Target, a YokE-like PH domain-containing protein from Micrococcales: MSPGPWWGFNGVNTLELRNGLFVHSFYVIFHGQVSRNYELRSVTIESRGVRERRGKRWSTLVLTTGGTRRTFTGRPNDSEPFIDALAEALSA

Starting design, a 93-residue minibinder: QNLPALSGNLELIEAKPDELVFESEVYVDGKFREGKAYLFEKNGKLVLEIRLNGKKIAEYDLEELKKYAPAIYKQILDQIEYAEMLIEEKEEQ

Computed backbone of the complex, before any changes:
Amino acid sequence: MSPGPWWGFNGVNTLELRNGLFVHSFYVIFHGQVSRNYELRSVTIESRGVRERRGKRWSTLVLTTGGTRRTFTGRPNDSEPFIDALAEALSA
Amino acid sequence: QNLPALSGNLELIEAKPDELVFESEVYVDGKFREGKAYLFEKNGKLVLEIRLNGKKIAEYDLEELKKYAPAIYKQILDQIEYAEMLIEEKEEQ
Repeated sequence: MSPGPWWGFNGVNTLELRNGLFVHSFYVIFHGQVSRNYELRSVTIESRGVRERRGKRWSTLVLTTGGTRRTFTGRPNDSEPFIDALAEALSA
Repeated sequence: QNLPALSGNLELIEAKPDELVFESEVYVDGKFREGKAYLFEKNGKLVLEIRLNGKKIAEYDLEELKKYAPAIYKQILDQIEYAEMLIEEKEEQ
């Protein structure tokens, strides 16, 4: 079942858009997966970008959720579709 | 009884040729606390040292981390590659 746009980074971090929610899931050693749900309207994209050097590309996303600033990096083929979807969802 | 546990939510905040610094949450006594992880070479091996409020609270041999948390290990390898790109860009400025 595919509940919507998502971005996984090596199975450790998963960002997901779901029914007005921004869901951040991550693994904690010996304690398992933890999920945090934020109201989508509480999310602000502070910056995004793609860097390229010597044929390798990296995506960065800086956002604020629940008053906390977070930075995510990943491969653009996986992350850019999600970031596009997030930016569209945040547009009012 | 509640040993510190590294979160896979690692955010690279500094990239130097001899040391990478990450912000990370650390699970301690049923709570998440804001900590830092330092990746550097020690005795020929890569070591991830966890500090909370400036004090070392845990240390992982990166190769042993591969056994316990292969996904976090792979994330760290990807972050190393990203950090190398940032270092090379800075050297060209």

The site lay mostly on the target's strands. It combined an apolar patch (Phe26, Tyr27, Val28 and the loop residues Val12, Ile29 and Phe30), a basic group (Arg36, Arg70), and Trp58 with its basic neighbours Arg51, Arg53, Lys56 and Arg75. The binder's N-terminal loop made backbone hydrogen bonds to target Tyr27 and Ile29, its strands offered acidic side chains to Arg36 and Arg70, and its second helix crossed Trp58. All structures and binding outcomes described here were computed, and none was measured.

Following Leu6Val, Ser7Val and Tyr27His, the target was predicted to be bound less well than by the starting design. In the binder's loop, Val6 kept its hold on target Ile29, and Val7 gained packing against target Phe26. On the second strand, His27 still met target His31 but no longer target Val28, while binder Phe32 lost target Phe26. Thinner apolar packing may have outweighed the gain.

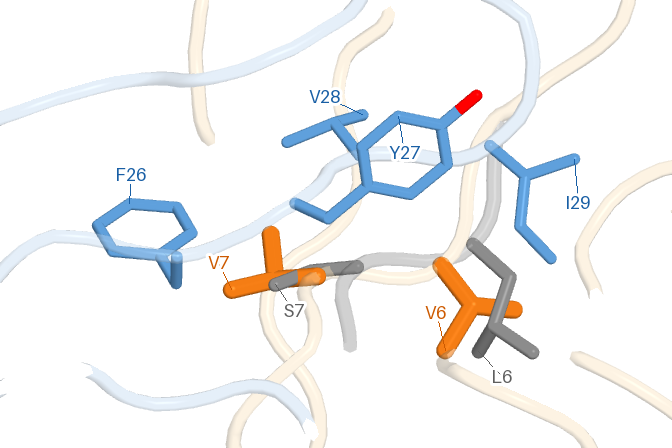
Leu6Val and Ser7Val beside target Phe26, Tyr27, Val28 and Ile29, with old side chains in gray, new ones in orange and target residues in blue. The close-ups each come from a single predicted structure, whose polar contacts are dashed; the text follows the consensus of the predictions, so the two can differ.

For the Glu25Trp, Asp78Ser and Tyr82Gln variant, the predicted strength of binding shrank sharply. No reliable pose emerged, so new contacts could not be assigned. Glu25 had formed salt bridges with target Arg36 and Arg70, Asp78 had paired with target Arg75, and Tyr82 had rested on target Trp58 and Thr73. Removing both acids and the ring together was probably too costly.

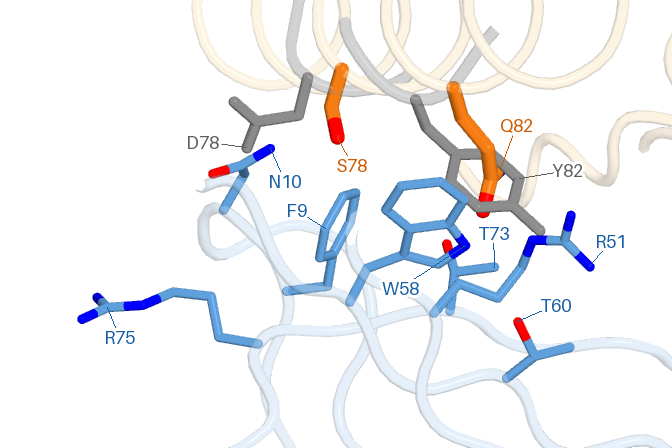
Tyr82Gln and Asp78Ser, with target Asn10, Trp58, Thr73 and Arg75.

When Asp78Met and Tyr82Lys were applied to the second helix, modelled binding went down. Met78 packed against target Phe9, Trp58 and Thr73, but gave up the bonds to target Asn10 and Arg75. Lys82 hydrogen-bonded to target Thr73 and no longer covered Trp58. Both changes made the helix less negative, which plausibly suited this basic surface poorly. The starting design remained the working design.

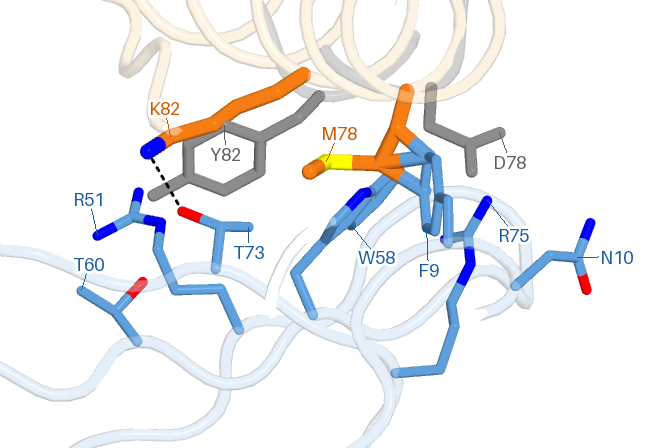
Asp78Met and Tyr82Lys, with target Phe9, Trp58, Thr73 and Arg75.

After Glu23Lys, Tyr27Phe and Asp78Glu, the target was expected to be bound better than by the working design. On the second strand, Lys23 reached the backbone of target Arg69, where glutamate had made no lasting contact, and Phe27 preserved the packing on target Val28 and His31 without a hydroxyl. The longer Glu78 lost the hydrogen bond to target Asn10 but kept the Arg75 salt bridge while packing against Phe9 and Trp58. The individual contributions were not separable, and all three replacements were carried forward.

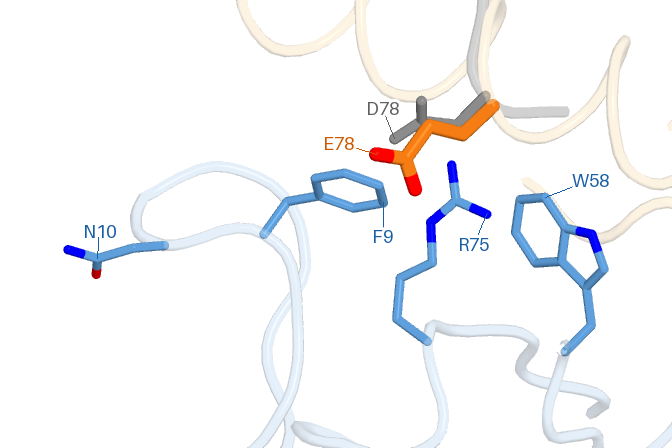
Asp78Glu, with target Phe9, Asn10, Trp58 and Arg75.

For the Ser24Thr and Gln75Tyr variant, the computed strength of binding grew. On the second helix, Gln75 had packed only against target Phe9, whereas Tyr75 also reached Val12 and Asn13 and hydrogen-bonded to the latter. A broad ring with a polar tip seemed to suit this mixed surface. Position 24 made no persistent target contact with either side chain, although an indirect effect remained possible. Both replacements entered the working design.

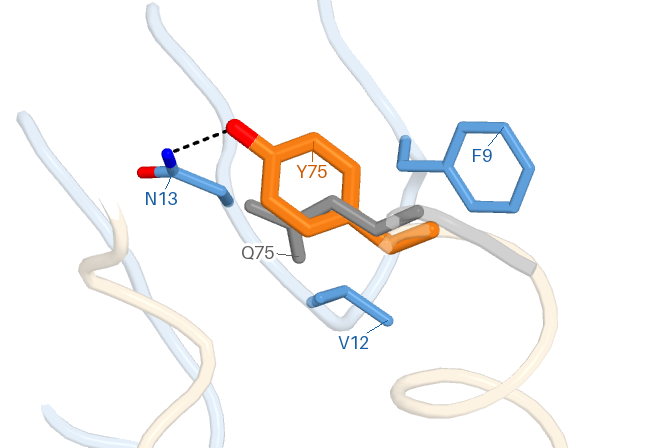
Gln75Tyr, with target Phe9, Val12 and Asn13.

With Glu11Asp and Tyr60Arg applied, predicted binding went down. The shorter Asp11, on the first strand, still bonded to the backbone of target Thr71 but no longer packed against Arg70. On the fifth strand, Tyr60 had grazed target Ile29, and Arg60 found no stable partner. Binder Glu81 also lost its salt bridge to target Arg75. Reduced reach at position 11 was one possible cause.

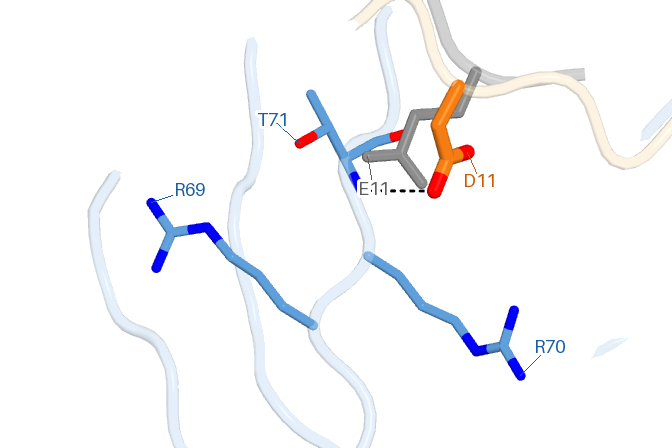
Glu11Asp, with target Arg69, Arg70 and Thr71.

Following Tyr82Thr and Met85Ile, the target was predicted to be held more weakly than by the working design. Thr82 still touched target Trp58 but lost the tyrosine's packing on Thr73 and hydrogen bond to Thr60. Ile85 met target Lys56 in place of Arg51, keeping Arg53 and Trp58. These shorter, β-branched side chains may have filled the surface less well, and such residues are also less favorable in helices.

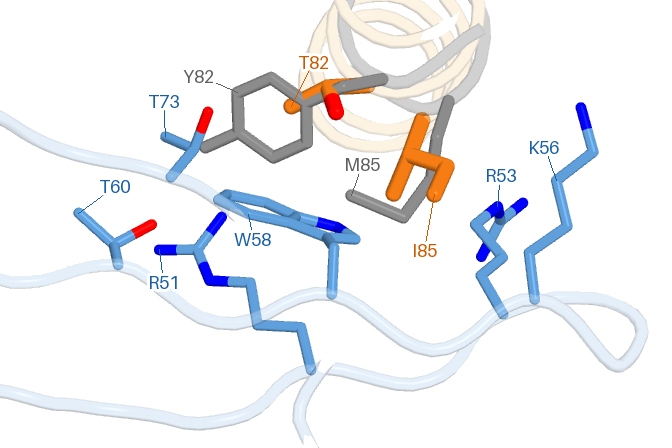
Met85Ile and Tyr82Thr, with target Arg51, Lys56, Trp58, Thr60 and Thr73.

For the Tyr82Leu and Glu88Asp variant, the modelled strength of binding was about unchanged. Leu82 packed against both target Trp58 and Thr73 without the hydrogen bond to Thr60, suggesting that apolar coverage mattered more than the hydroxyl. Further along the helix, Asp88 kept the salt bridge to target Arg54 but lost that to Arg53. Neither replacement was retained.

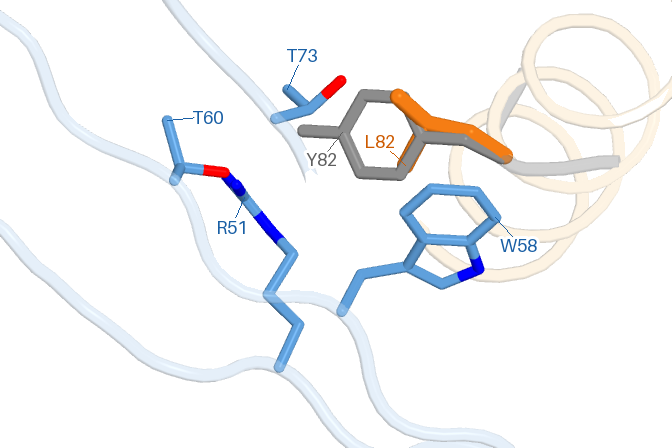
Tyr82Leu, with target Arg51, Trp58, Thr60 and Thr73.

When Ala71Asn and Glu81Gln were applied, predicted binding stayed roughly flat. Position 71, early in the second helix, only brushed the target in either form. Gln81 lost the salt bridges to target Lys56 and Arg75, but stayed on Trp58 and hydrogen-bonded to Arg75. A neutral polar side chain therefore appeared tolerable here. The working design was left unchanged.

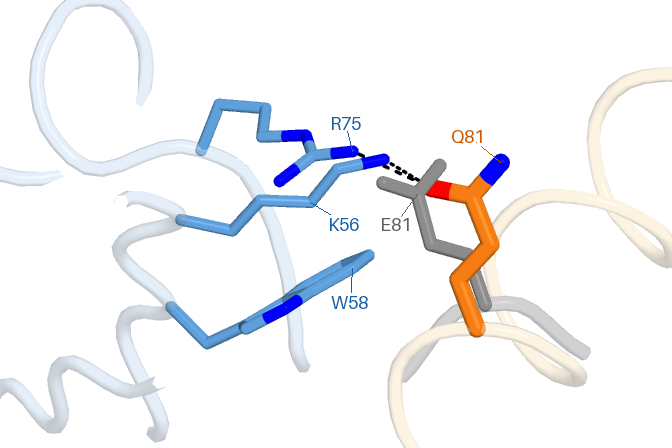
Glu81Gln, with target Lys56, Trp58 and Arg75.

After Gly8Ile and Lys23Glu, the target was expected to be bound far less well than by the working design. Ile8 added packing against target Val12, Tyr27 and Ile29 and kept the backbone bond to Tyr27. However, the bond to target Asn13 disappeared, and binder Ser7 lost target Phe26 and Val28. Returning to Glu23 removed the bond to target Arg69. Bulk in place of glycine may have distorted the loop, although the reversion could also have contributed.

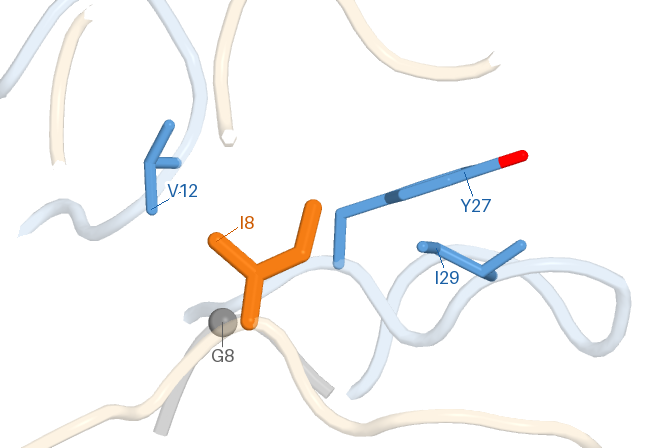
Gly8Ile, with target Val12, Tyr27 and Ile29.

For the Ala5Leu and Asn9Leu variant, the predicted strength of binding increased. Both positions lay in the N-terminal loop. Ala5 had scarcely reached the target, whereas Leu5 packed against its Val28 and Ile29. Leu9 met target Phe26 as asparagine had, but with an apolar side chain, and binder Phe27 regained contact with target Val28. Fuller burial of the apolar patch was a likely explanation, and both leucines were carried forward.

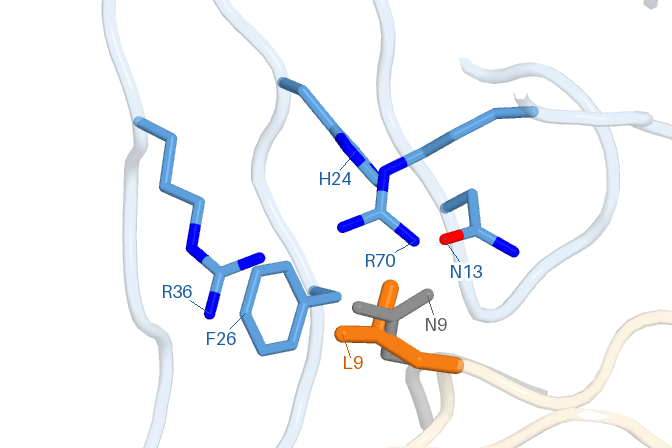
Asn9Leu, with target Asn13, His24, Phe26, Arg36 and Arg70.

With Asn2Pro, Leu6Asp and Leu9Phe applied, computed binding fell steeply. Position 2 stayed out of steady contact. Asp6 lost the packing and backbone bond to target Ile29 and lay against Thr68 instead. Phe9 spread across target Val12, Phe26 and Tyr27, while binder Leu5 lost target Val28 and Ile29. The loop appeared to have rearranged, perhaps because a charge was unsuited to the apolar site of Leu6.

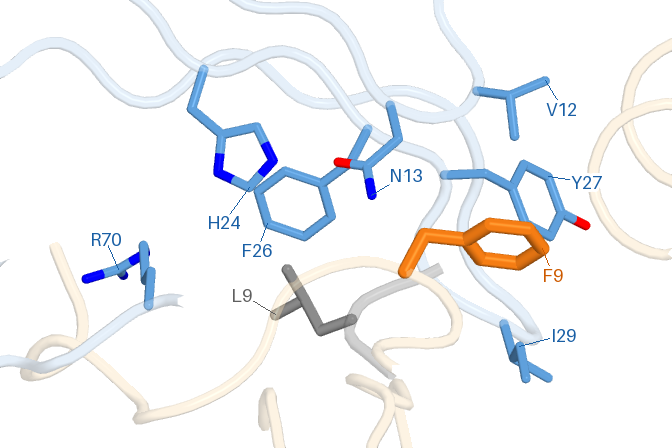
Leu9Phe, with target Val12, Asn13, Phe26 and Tyr27.

Following Leu9Val, Gln79Met and Tyr82Arg, the target was predicted to be bound much more weakly than by the working design. Val9 still touched target Phe26, Met79 on the second helix gained packing against target Thr73, and Arg82 reproduced the tyrosine's contacts. Binder Glu88 lost its packing on target Arg53, but the contacts did not explain so large a drop. A positive charge near the target's arginines may have been unfavorable, as with Lys82.

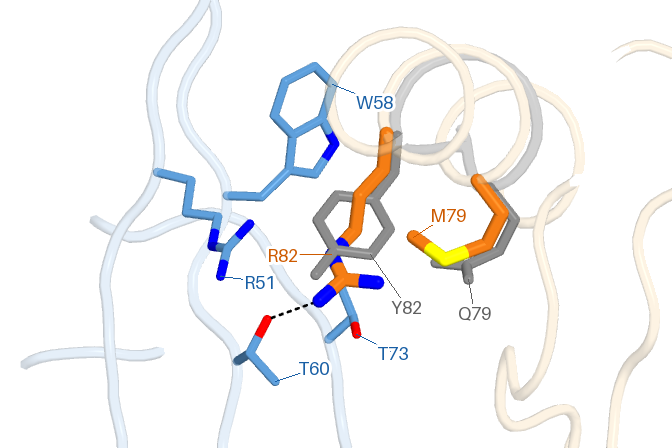
Tyr82Arg and Gln79Met, with target Arg51, Trp58, Thr60 and Thr73.

For the Leu9Phe and Val28Leu variant, the modelled strength of binding shrank. Phe9 touched target His24 and Arg70 in addition to Phe26, but binder Phe27 lost target Val28. Binder position 28, on the second strand, had no steady target contact before or after. The larger ring may have fitted less well than leucine despite its wider reach, though an internal effect of Leu28 could not be excluded.

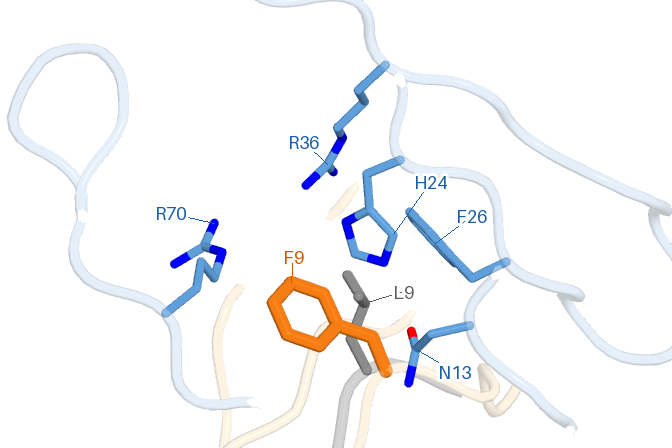
Leu9Phe, with target His24, Phe26 and Arg70.

When Leu9Val, Phe27Leu and Met85Lys were applied, predicted binding went down. The smaller Val9 and Leu27 kept their predecessors' partners, namely target Phe26 for the former and Val28 and His31 for the latter. Lys85 retained the methionine's contacts and added a hydrogen bond to the backbone of target Glu52. The contacts thus gave no clear cause, although less apolar bulk or a positive charge beside target Arg51 and Arg53 could have been responsible.

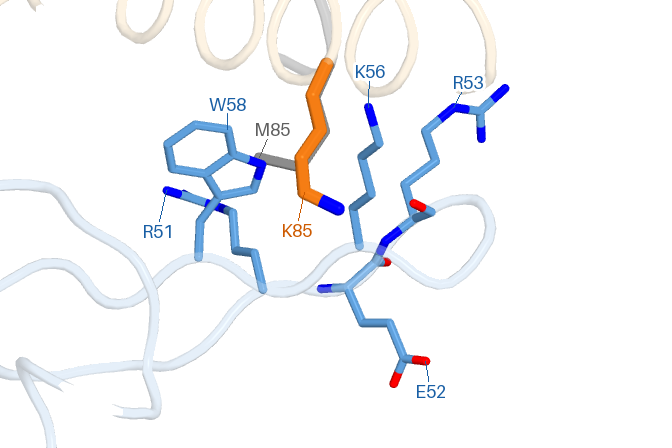
Met85Lys, with target Arg51, Glu52, Arg53 and Trp58.

After Leu6Asp and Val28Leu, the target was expected to be bound far worse than by the working design. The pose shifted, Asp6 lost target Ile29, and binder Leu5 and Ser7 left target Val28. Binder Thr24 and Glu25 met Ile29 instead, while Leu28 still made no lasting contact. Both variants carrying Asp6 had dropped sharply and lost the same loop contacts, which pointed to this replacement without isolating it.

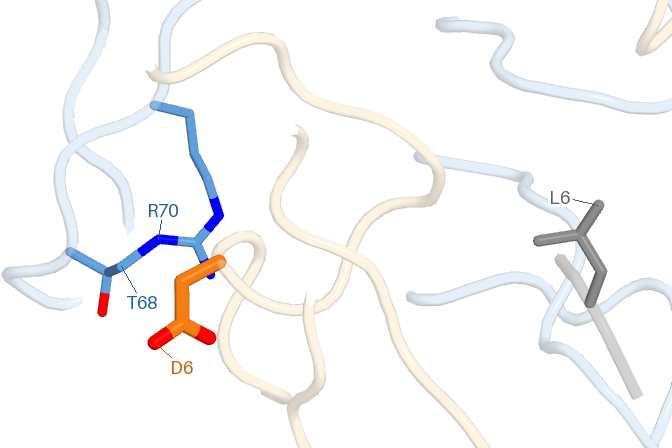
Leu6Asp, with the old binder laid onto the new pose and target Thr68 and Arg70 drawn.

The best design overall carried Ala5Leu, Asn9Leu, Glu23Lys, Ser24Thr, Tyr27Phe, Gln75Tyr and Asp78Glu. It was predicted to bind far better than the starting design, with a confidently modelled interface.

Final design: QNLPLLSGLLELIEAKPDELVFKTEVFVDGKFREGKAYLFEKNGKLVLEIRLNGKKIAEYDLEELKKYAPAIYKYILEQIEYAEMLIEEKEEQ

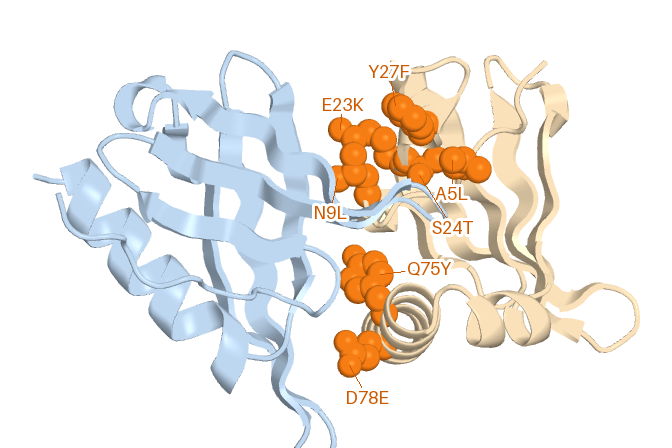
The final complex, with the target in pale blue, the binder in pale orange and side chains differing from the start as orange spheres.

The predictions favored a binder loop that bonded to the backbone of target Tyr27 and Ile29, with glycine at position 8 and leucines at 5, 6 and 9 covering target Phe26, Val28 and Ile29. Binder Phe27 and Phe32 completed this apolar cover. Glutamates at binder positions 11 and 25 faced target Arg70, with Glu25 also reaching Arg36, and Lys23 bonded to the target backbone. Along the second helix, the favored side chains were tyrosine at 75 against target Val12, and glutamate at 78, tyrosine or leucine at 82 and methionine at 85 around target Trp58. Acids at 81, 88 and 89 met the basic rim, although glutamine was tolerated at 81.

The predictions disfavored variants with aspartate at 6, bulk at 8, valine or phenylalanine at 9, histidine or leucine at 27, loss of the acid at 78, small polar residues at 82, or positive charge at 82 or 85. Because replacements were always made in combination, these preferences remained inferences, and additional contacts alone did not reliably improve predicted binding.